Scientist: An aspartate sits in a helix of our target, beside a leucine and near an acidic strand. The target is the chemotaxis protein CheW from Haloarculaceae, and the binder is a nanobody, both numbered sequentially.

Target: MTAAVAGDALPEQVLEFTLGAERYCVGLDDVEEIVTADSVTPLPNTAPAVAGVMDLRGSTTTIIDPSVVLEVPDTHQYQQVVVFDGEDRLGWLVDSVERVSGFRDAAVDTVPDSPYLNGVISDDGQFTIWLDPAAVTSAVDAA

Starting binder: EVQLVESGGGVVQPGGSLRLSCVASRIDFDGVFMAWYRQTPGNQRDWLATIKYNGRTKYADSVKGRFTVSRDNAKNTVYLQMNSLRPEDTALYYCRDVIYNYWGQGTLVTVSS

Predicted complex (target, then binder):
Amino acid sequence: MTAAVAGDALPEQVLEFTLGAERYCVGLDDVEEIVTADSVTPLPNTAPAVAGVMDLRGSTTTIIDPSVVLEVPDTHQYQQVVVFDGEDRLGWLVDSVERVSGFRDAAVDTVPDSPYLNGVISDDGQFTIWLDPAAVTSAVDAA
Amino acid sequence: EVQLVESGGGVVQPGGSLRLSCVASRIDFDGVFMAWYRQTPGNQRDWLATIKYNGRTKYADSVKGRFTVSRDNAKNTVYLQMNSLRPEDTALYYCRDVIYNYWGQGTLVTVSS
């Protein structure tokens, strides 16, 4: 086992959220807080995935629409922002945050040739798409 | 449904210490990130510190080195140990569940000579 797999291992806990008709998750350790998506200020002349900015904790946070990167069909029900823990102040617009879950016994299927997914979690007939937030965010910058 | 109750506030002289507690009920504490905020009249609530479910912490620069957040998961409780208190630390102190966005009612800390 190499040291490089720490970000690829299924976290003990994940934050589940929705985009369109599908359920997604990210590792809970990546999350700093959840806020309401009612004060995002759009910015002109930015990458398509940049929804705008918010003022959080006295600092400007860049708000990303991950559905653009993930090519999820248009959604119009963004209710919350998932704010990520990290040096850059970034948040994602999501339709809704559902729950914190532990999937320790769930089956995880890897998805070949998907740069944004760590895998798909199967639990009780429910599928949850496990995202790599750094990969998604890097795609915004490369656009 | 979720209730967060802060306690431990009071009056203390500059240089003194207080320990605040926040007891959470009706919540799955395993996934709870708890944060402490404070508010002075006419101002927004200022973030002070966060403790994640796994014990990792972050602090605002204004309190780093003086305040320590900790948690006791068996008691569904987070603590804020406040040392070297200054008059500008006078405020209403709140705990918050930063994932599910619940707030307590606050506990008053007054630092006066």

What do we have to go on?

Colleague: Predictions only: the complexes and their effects on binding are computed, not measured. That aspartate is the target's D29, and the binder's CDR2 gathers around it. Each trial is compared with the baseline, the best design so far.

Scientist: Would G to E at position 31, in CDR1, strengthen the binder's grip?

Colleague: Yes, the prediction is a stronger grip. Glycine only grazes the target's Q13, L28 and V100, whereas glutamate rests against V100. Having a side chain there probably helps, even though the binder's I99 loses contact with the target's I34. E31 joins the baseline.

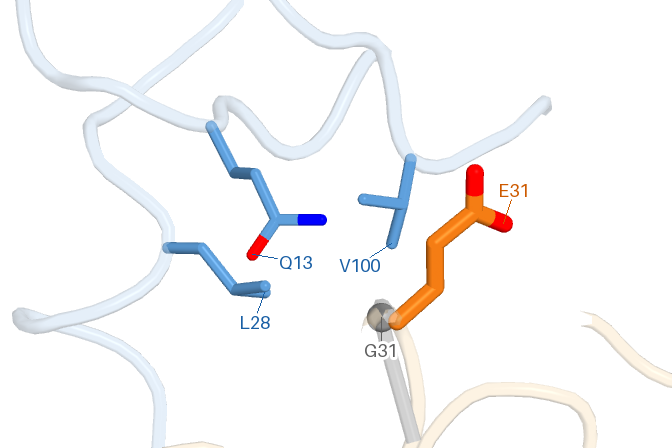
G to E at binder position 31, with the old residue gray, the new one orange, and target Q13, L28 and V100 blue. Dashes in these pictures mark polar contacts in a single prediction; the text goes by what most predictions agree on, which may be fewer bonds.

Scientist: Does K to S at position 58, in CDR2, outperform the baseline?

Colleague: No, it is predicted to underperform badly. The lysine forms salt bridges with the target's E32 and D85, and with serine no reliable complex emerges. A short, neutral side chain presumably cannot replace that charge pairing.

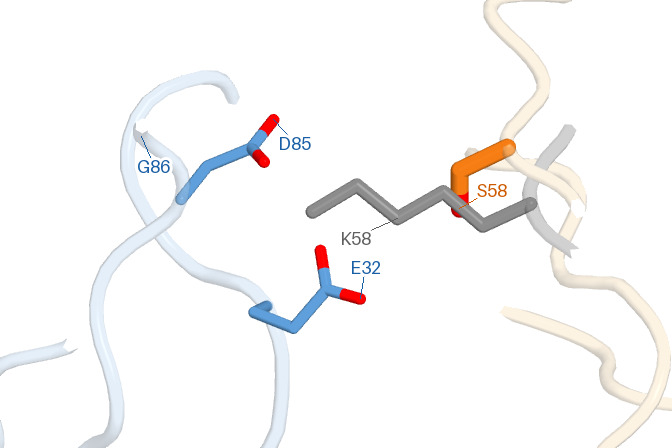
K to S at binder position 58, with target E32, D85 and G86.

Scientist: Suppose I drop the variant combining K to E at position 58 with Y to D at position 100, in CDR3. Would I miss a better binder?

Colleague: No, predicted binding declines sharply. Glutamate would face the acids that lysine pairs with, and aspartate replaces a tyrosine that hydrogen-bonds to the target's V100 backbone. Repulsion is plausible, but the placement is uncertain and the mutations' effects cannot be separated.

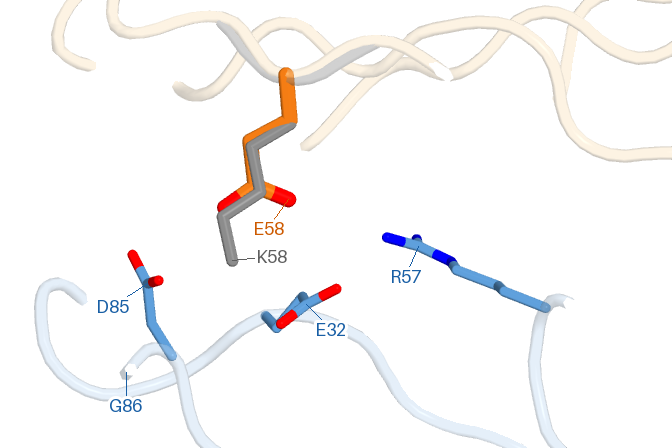
K to E at binder position 58, laid onto the earlier pose, with target E32, R57 and D85.

Scientist: How does Y to E at position 53, in CDR2, stack up?

Colleague: Far behind the baseline in predicted binding. Tyrosine lies against the target's L28 and hydrogen-bonds to D29. The glutamate variant finds no convincing pose, perhaps because it removes the ring and puts negative charge beside D29.

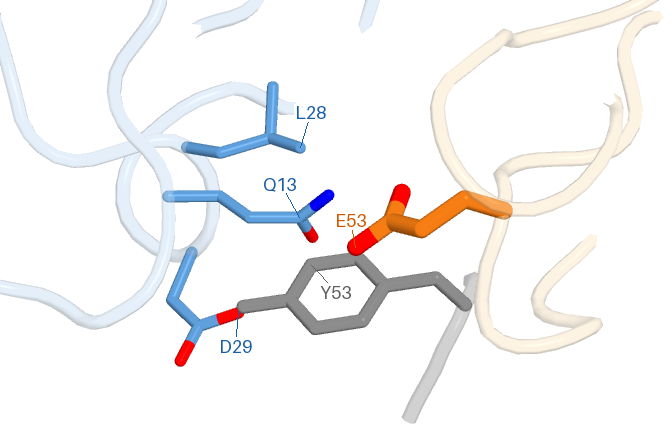
Y to E at binder position 53, with target Q13, L28 and D29.

Scientist: True or false: V to L at position 98, in CDR3, would boost affinity.

Colleague: True, predicted affinity goes up. Both residues press against the target's E33 and make a backbone-to-backbone hydrogen bond with I34. The contacts don't explain the gain, though the longer leucine may fit more snugly. L98 is carried forward.

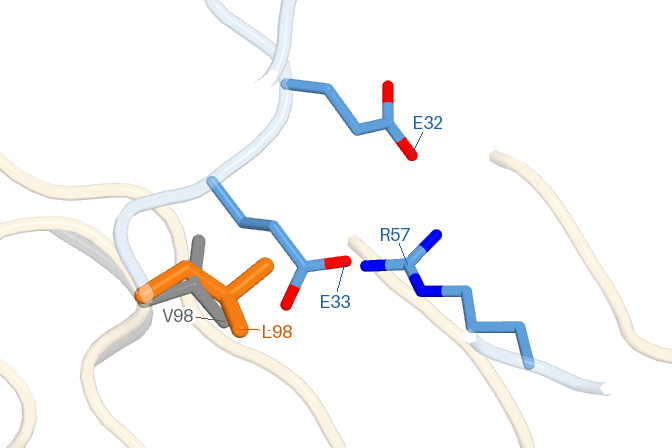
V to L at binder position 98, with target E32, E33 and R57.

Scientist: Would E to R at position 31, together with K to G at position 58, tighten the grip?

Colleague: No, the modelled grip is much weaker. The baseline has E31 against the target's V100 and K58 paired with E32 and D85, while this variant has no dependable pose. Losing the lysine could be enough, as the serine trial suggests, so arginine cannot be judged separately.

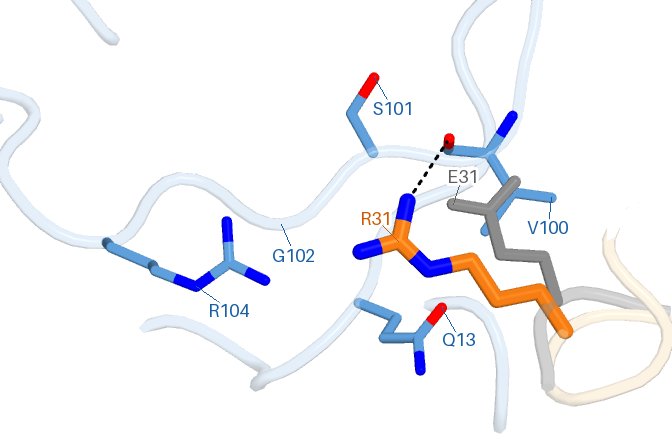
E to R at binder position 31, with target Q13, V100 and R104.

Scientist: Does K to I at position 52, in CDR2, beat the baseline?

Colleague: No, it falls far short in the prediction. K52 hydrogen-bonds to the backbone of the target's D29 and V31 and forms a salt bridge with D85. Isoleucine's hydrocarbon side chain can do neither, which may be why it yields no settled complex.

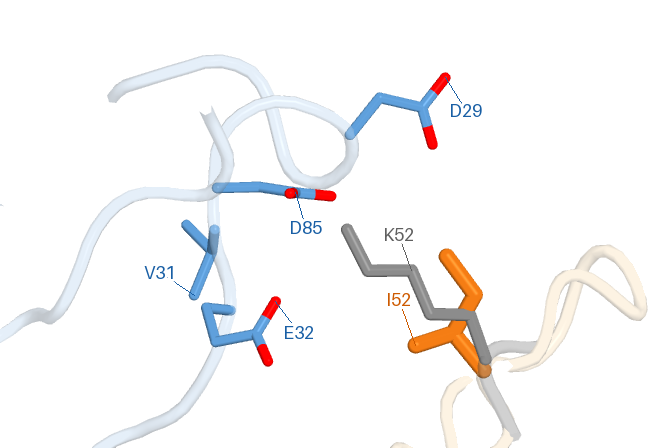
K to I at binder position 52, laid onto the earlier pose, with target D29, V31 and D85.

Scientist: If I leave Y to R at position 100 off the panel, do I lose a better binder?

Colleague: No, binding is expected to fall steeply. Tyrosine leans on the target's R99 and hydrogen-bonds to its V100 backbone, but the arginine variant cannot be placed reliably. It gives up an aromatic ring and may be repelled by R99.

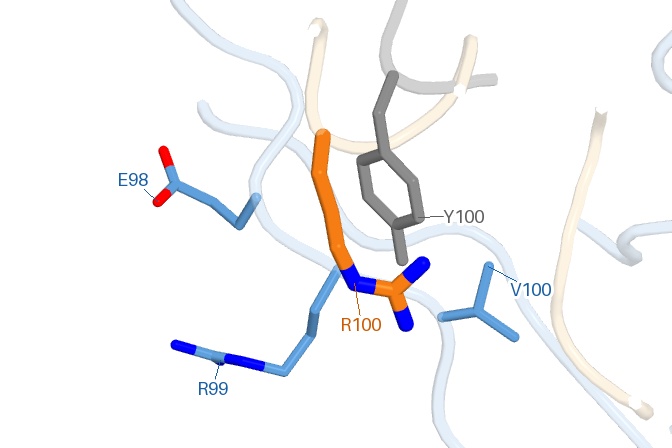
Y to R at binder position 100, with target E98, R99 and V100.

Scientist: Where does K to N at position 52 stand against the baseline?

Colleague: Far behind, by prediction, with no trustworthy pose. Asparagine can donate hydrogen bonds, but lacks lysine's reach toward the target's backbone and its charge for D85. Taken with isoleucine, this suggests that the position needs length and positive charge.

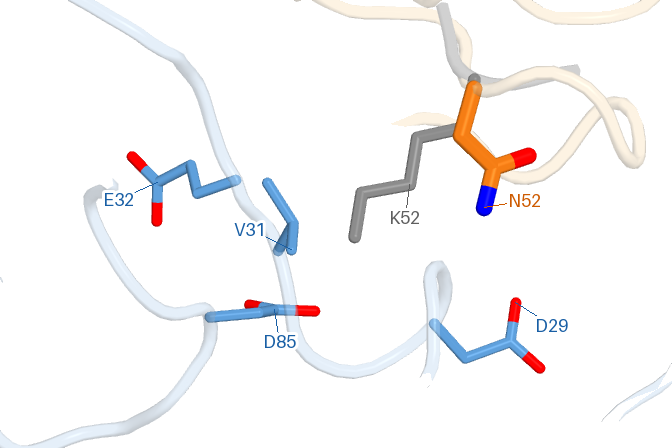
K to N at binder position 52, with target D29, V31 and D85.

Scientist: True or false: R to Y at position 96, in CDR3, would raise affinity.

Colleague: False; predicted affinity drops a long way. Arginine forms a salt bridge with the target's E33 and hydrogen-bonds to the I34 backbone, while tyrosine makes no lasting contact. The binder's K58 also ends up near the target's like-charged R89. Losing the anchor on that strand is the likely cause.

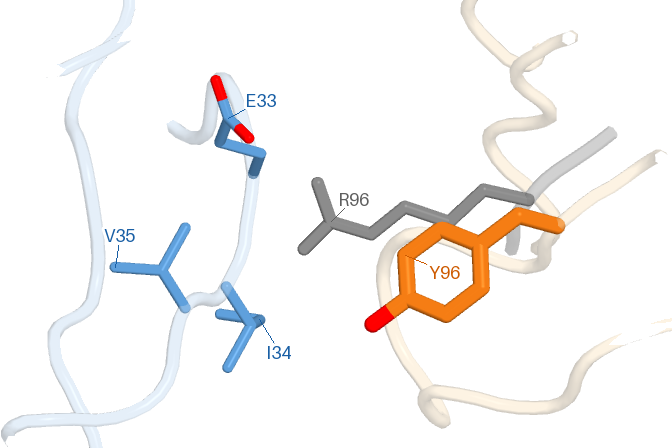
R to Y at binder position 96, with target E33, I34 and V35.

Scientist: Would F to H at position 33, in CDR1, strengthen binding?

Colleague: Yes, in the model it does. Phenylalanine sits against the target's L28, V31 and E32. Histidine still touches L28 and adds hydrogen bonds to the L28 and V31 backbone, so a polar ring seems to suit this spot.

The binder's CDR2 adjusts too. K52 and R56 gain salt bridges with D29, K52 loses its bond to V31, and Y53 now rests on D29 instead of hydrogen-bonding to it. H33 enters the baseline.

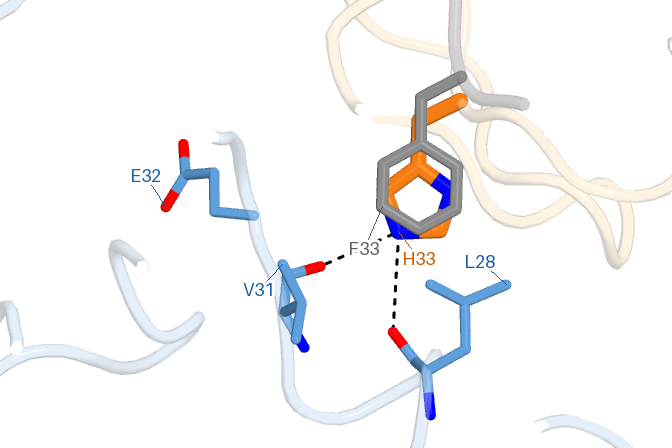
F to H at binder position 33, with target L28, V31 and E32.

Scientist: Does H to M at position 33, plus K to V at position 52, outperform that baseline?

Colleague: No, it is computed to bind far worse. Methionine cannot supply histidine's hydrogen bonds, valine cannot pair with the target's D29 and D85, and no credible complex appears. The earlier position 52 trials make valine a suspect, but neither mutation is isolated here.

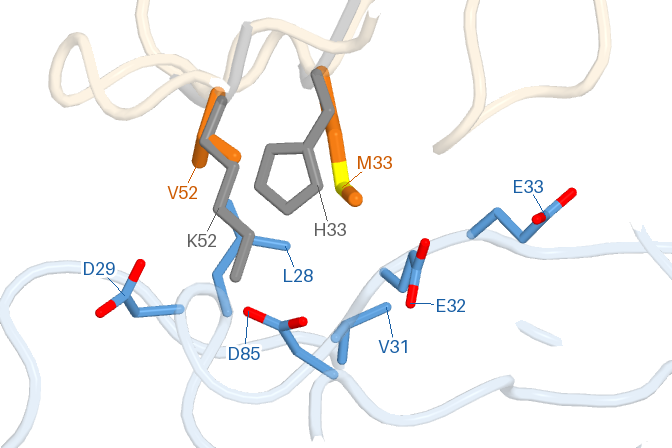
H to M at binder position 33 and K to V at 52, laid onto the earlier pose, with target L28, D29, V31 and D85.

Scientist: Would dropping Y to R at position 53 mean missing a better binder?

Colleague: No, predicted binding declines. Tyrosine covers the target's Q13, L28 and D29. Arginine keeps Q13 and forms salt bridges with E12 and D29, but leaves L28. Meanwhile the binder's K52 and R56 lose their salt bridges to D29 and N54 loses its hydrogen bond there, although K52 regains the V31 backbone. The new charge pairs apparently don't repay those losses.

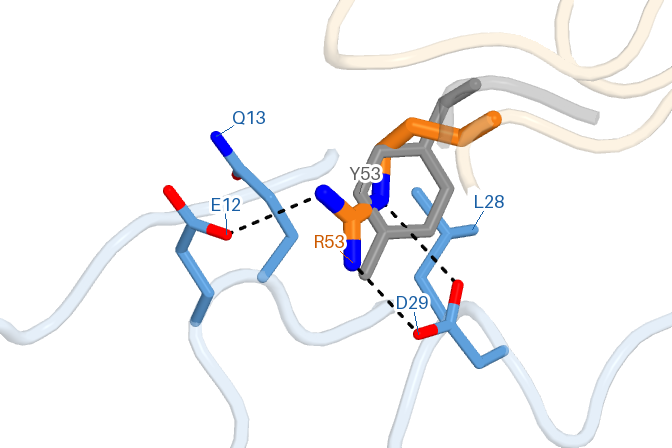
Y to R at binder position 53, with target E12, Q13, L28 and D29.

Scientist: How does E to D at position 31 compare?

Colleague: Roughly level in predicted binding. Aspartate keeps the contact with the target's V100 and adds a hydrogen bond to Q13, without evident benefit. Either acid seems to serve, and the baseline keeps E31.

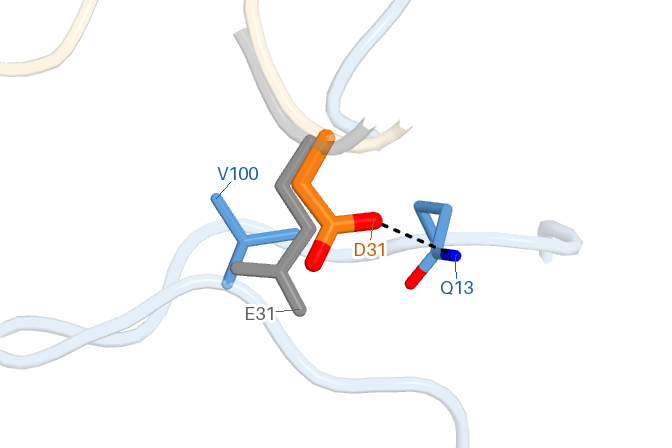
E to D at binder position 31, with target Q13 and V100.

Scientist: True or false: R to K at position 56, in CDR2, with Y to F at position 100, would boost affinity.

Colleague: True, modelled affinity rises. Lysine preserves arginine's salt bridge with the target's D29 and also nestles against it. Phenylalanine gives up tyrosine's hydrogen bond to the V100 backbone and lies against R99 and V100, suggesting the ring matters more than the hydroxyl. Neither mutation can take sole credit, and both are kept.

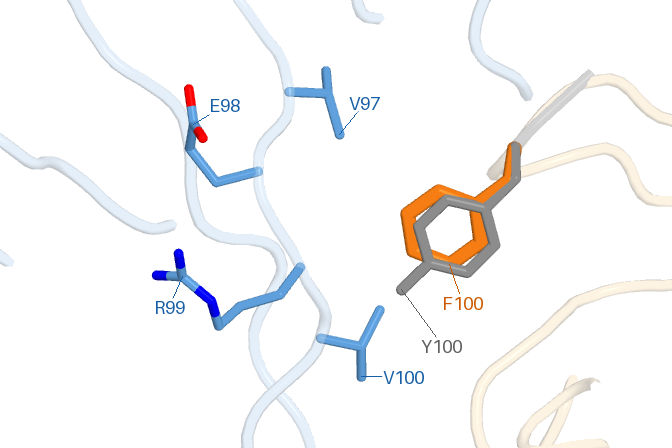
Y to F at binder position 100, with target V97, E98, R99 and V100.

Scientist: Which design is best overall?

Colleague: That one, carrying E31, H33, K56, L98 and F100. It is predicted to bind far better than the start, with a confidently modelled interface.

Final binder: EVQLVESGGGVVQPGGSLRLSCVASRIDFDEVHMAWYRQTPGNQRDWLATIKYNGKTKYADSVKGRFTVSRDNAKNTVYLQMNSLRPEDTALYYCRDLIFNYWGQGTLVTVSS

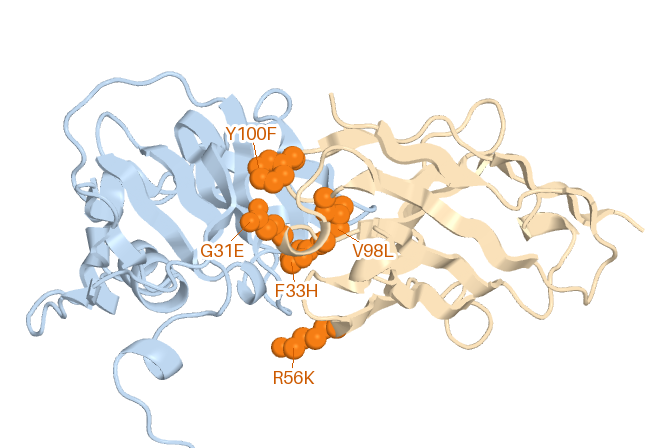
The final complex, with the target pale blue, the binder pale orange, and side chains that differ from the start as orange spheres.

Scientist: So what does this target want from a binder?

Colleague: The predictions favor long, positive side chains facing its acids: the binder's K52 and K56 at D29, K52 and K58 at D85, K58 at E32, and R96 at E33. Around the target's L28, they favor tyrosine at binder position 53 and a hydrogen-bonding histidine at 33. Leucine at 98 suits the strand at E33 and I34, while an aromatic ring at 100 and either acid at 31 suit the target's V100.

They argue against removing the positive charge at binder positions 52, 58 or 96, and against trading the rings at 53 or 100 for charged side chains, even where that offers new salt bridges.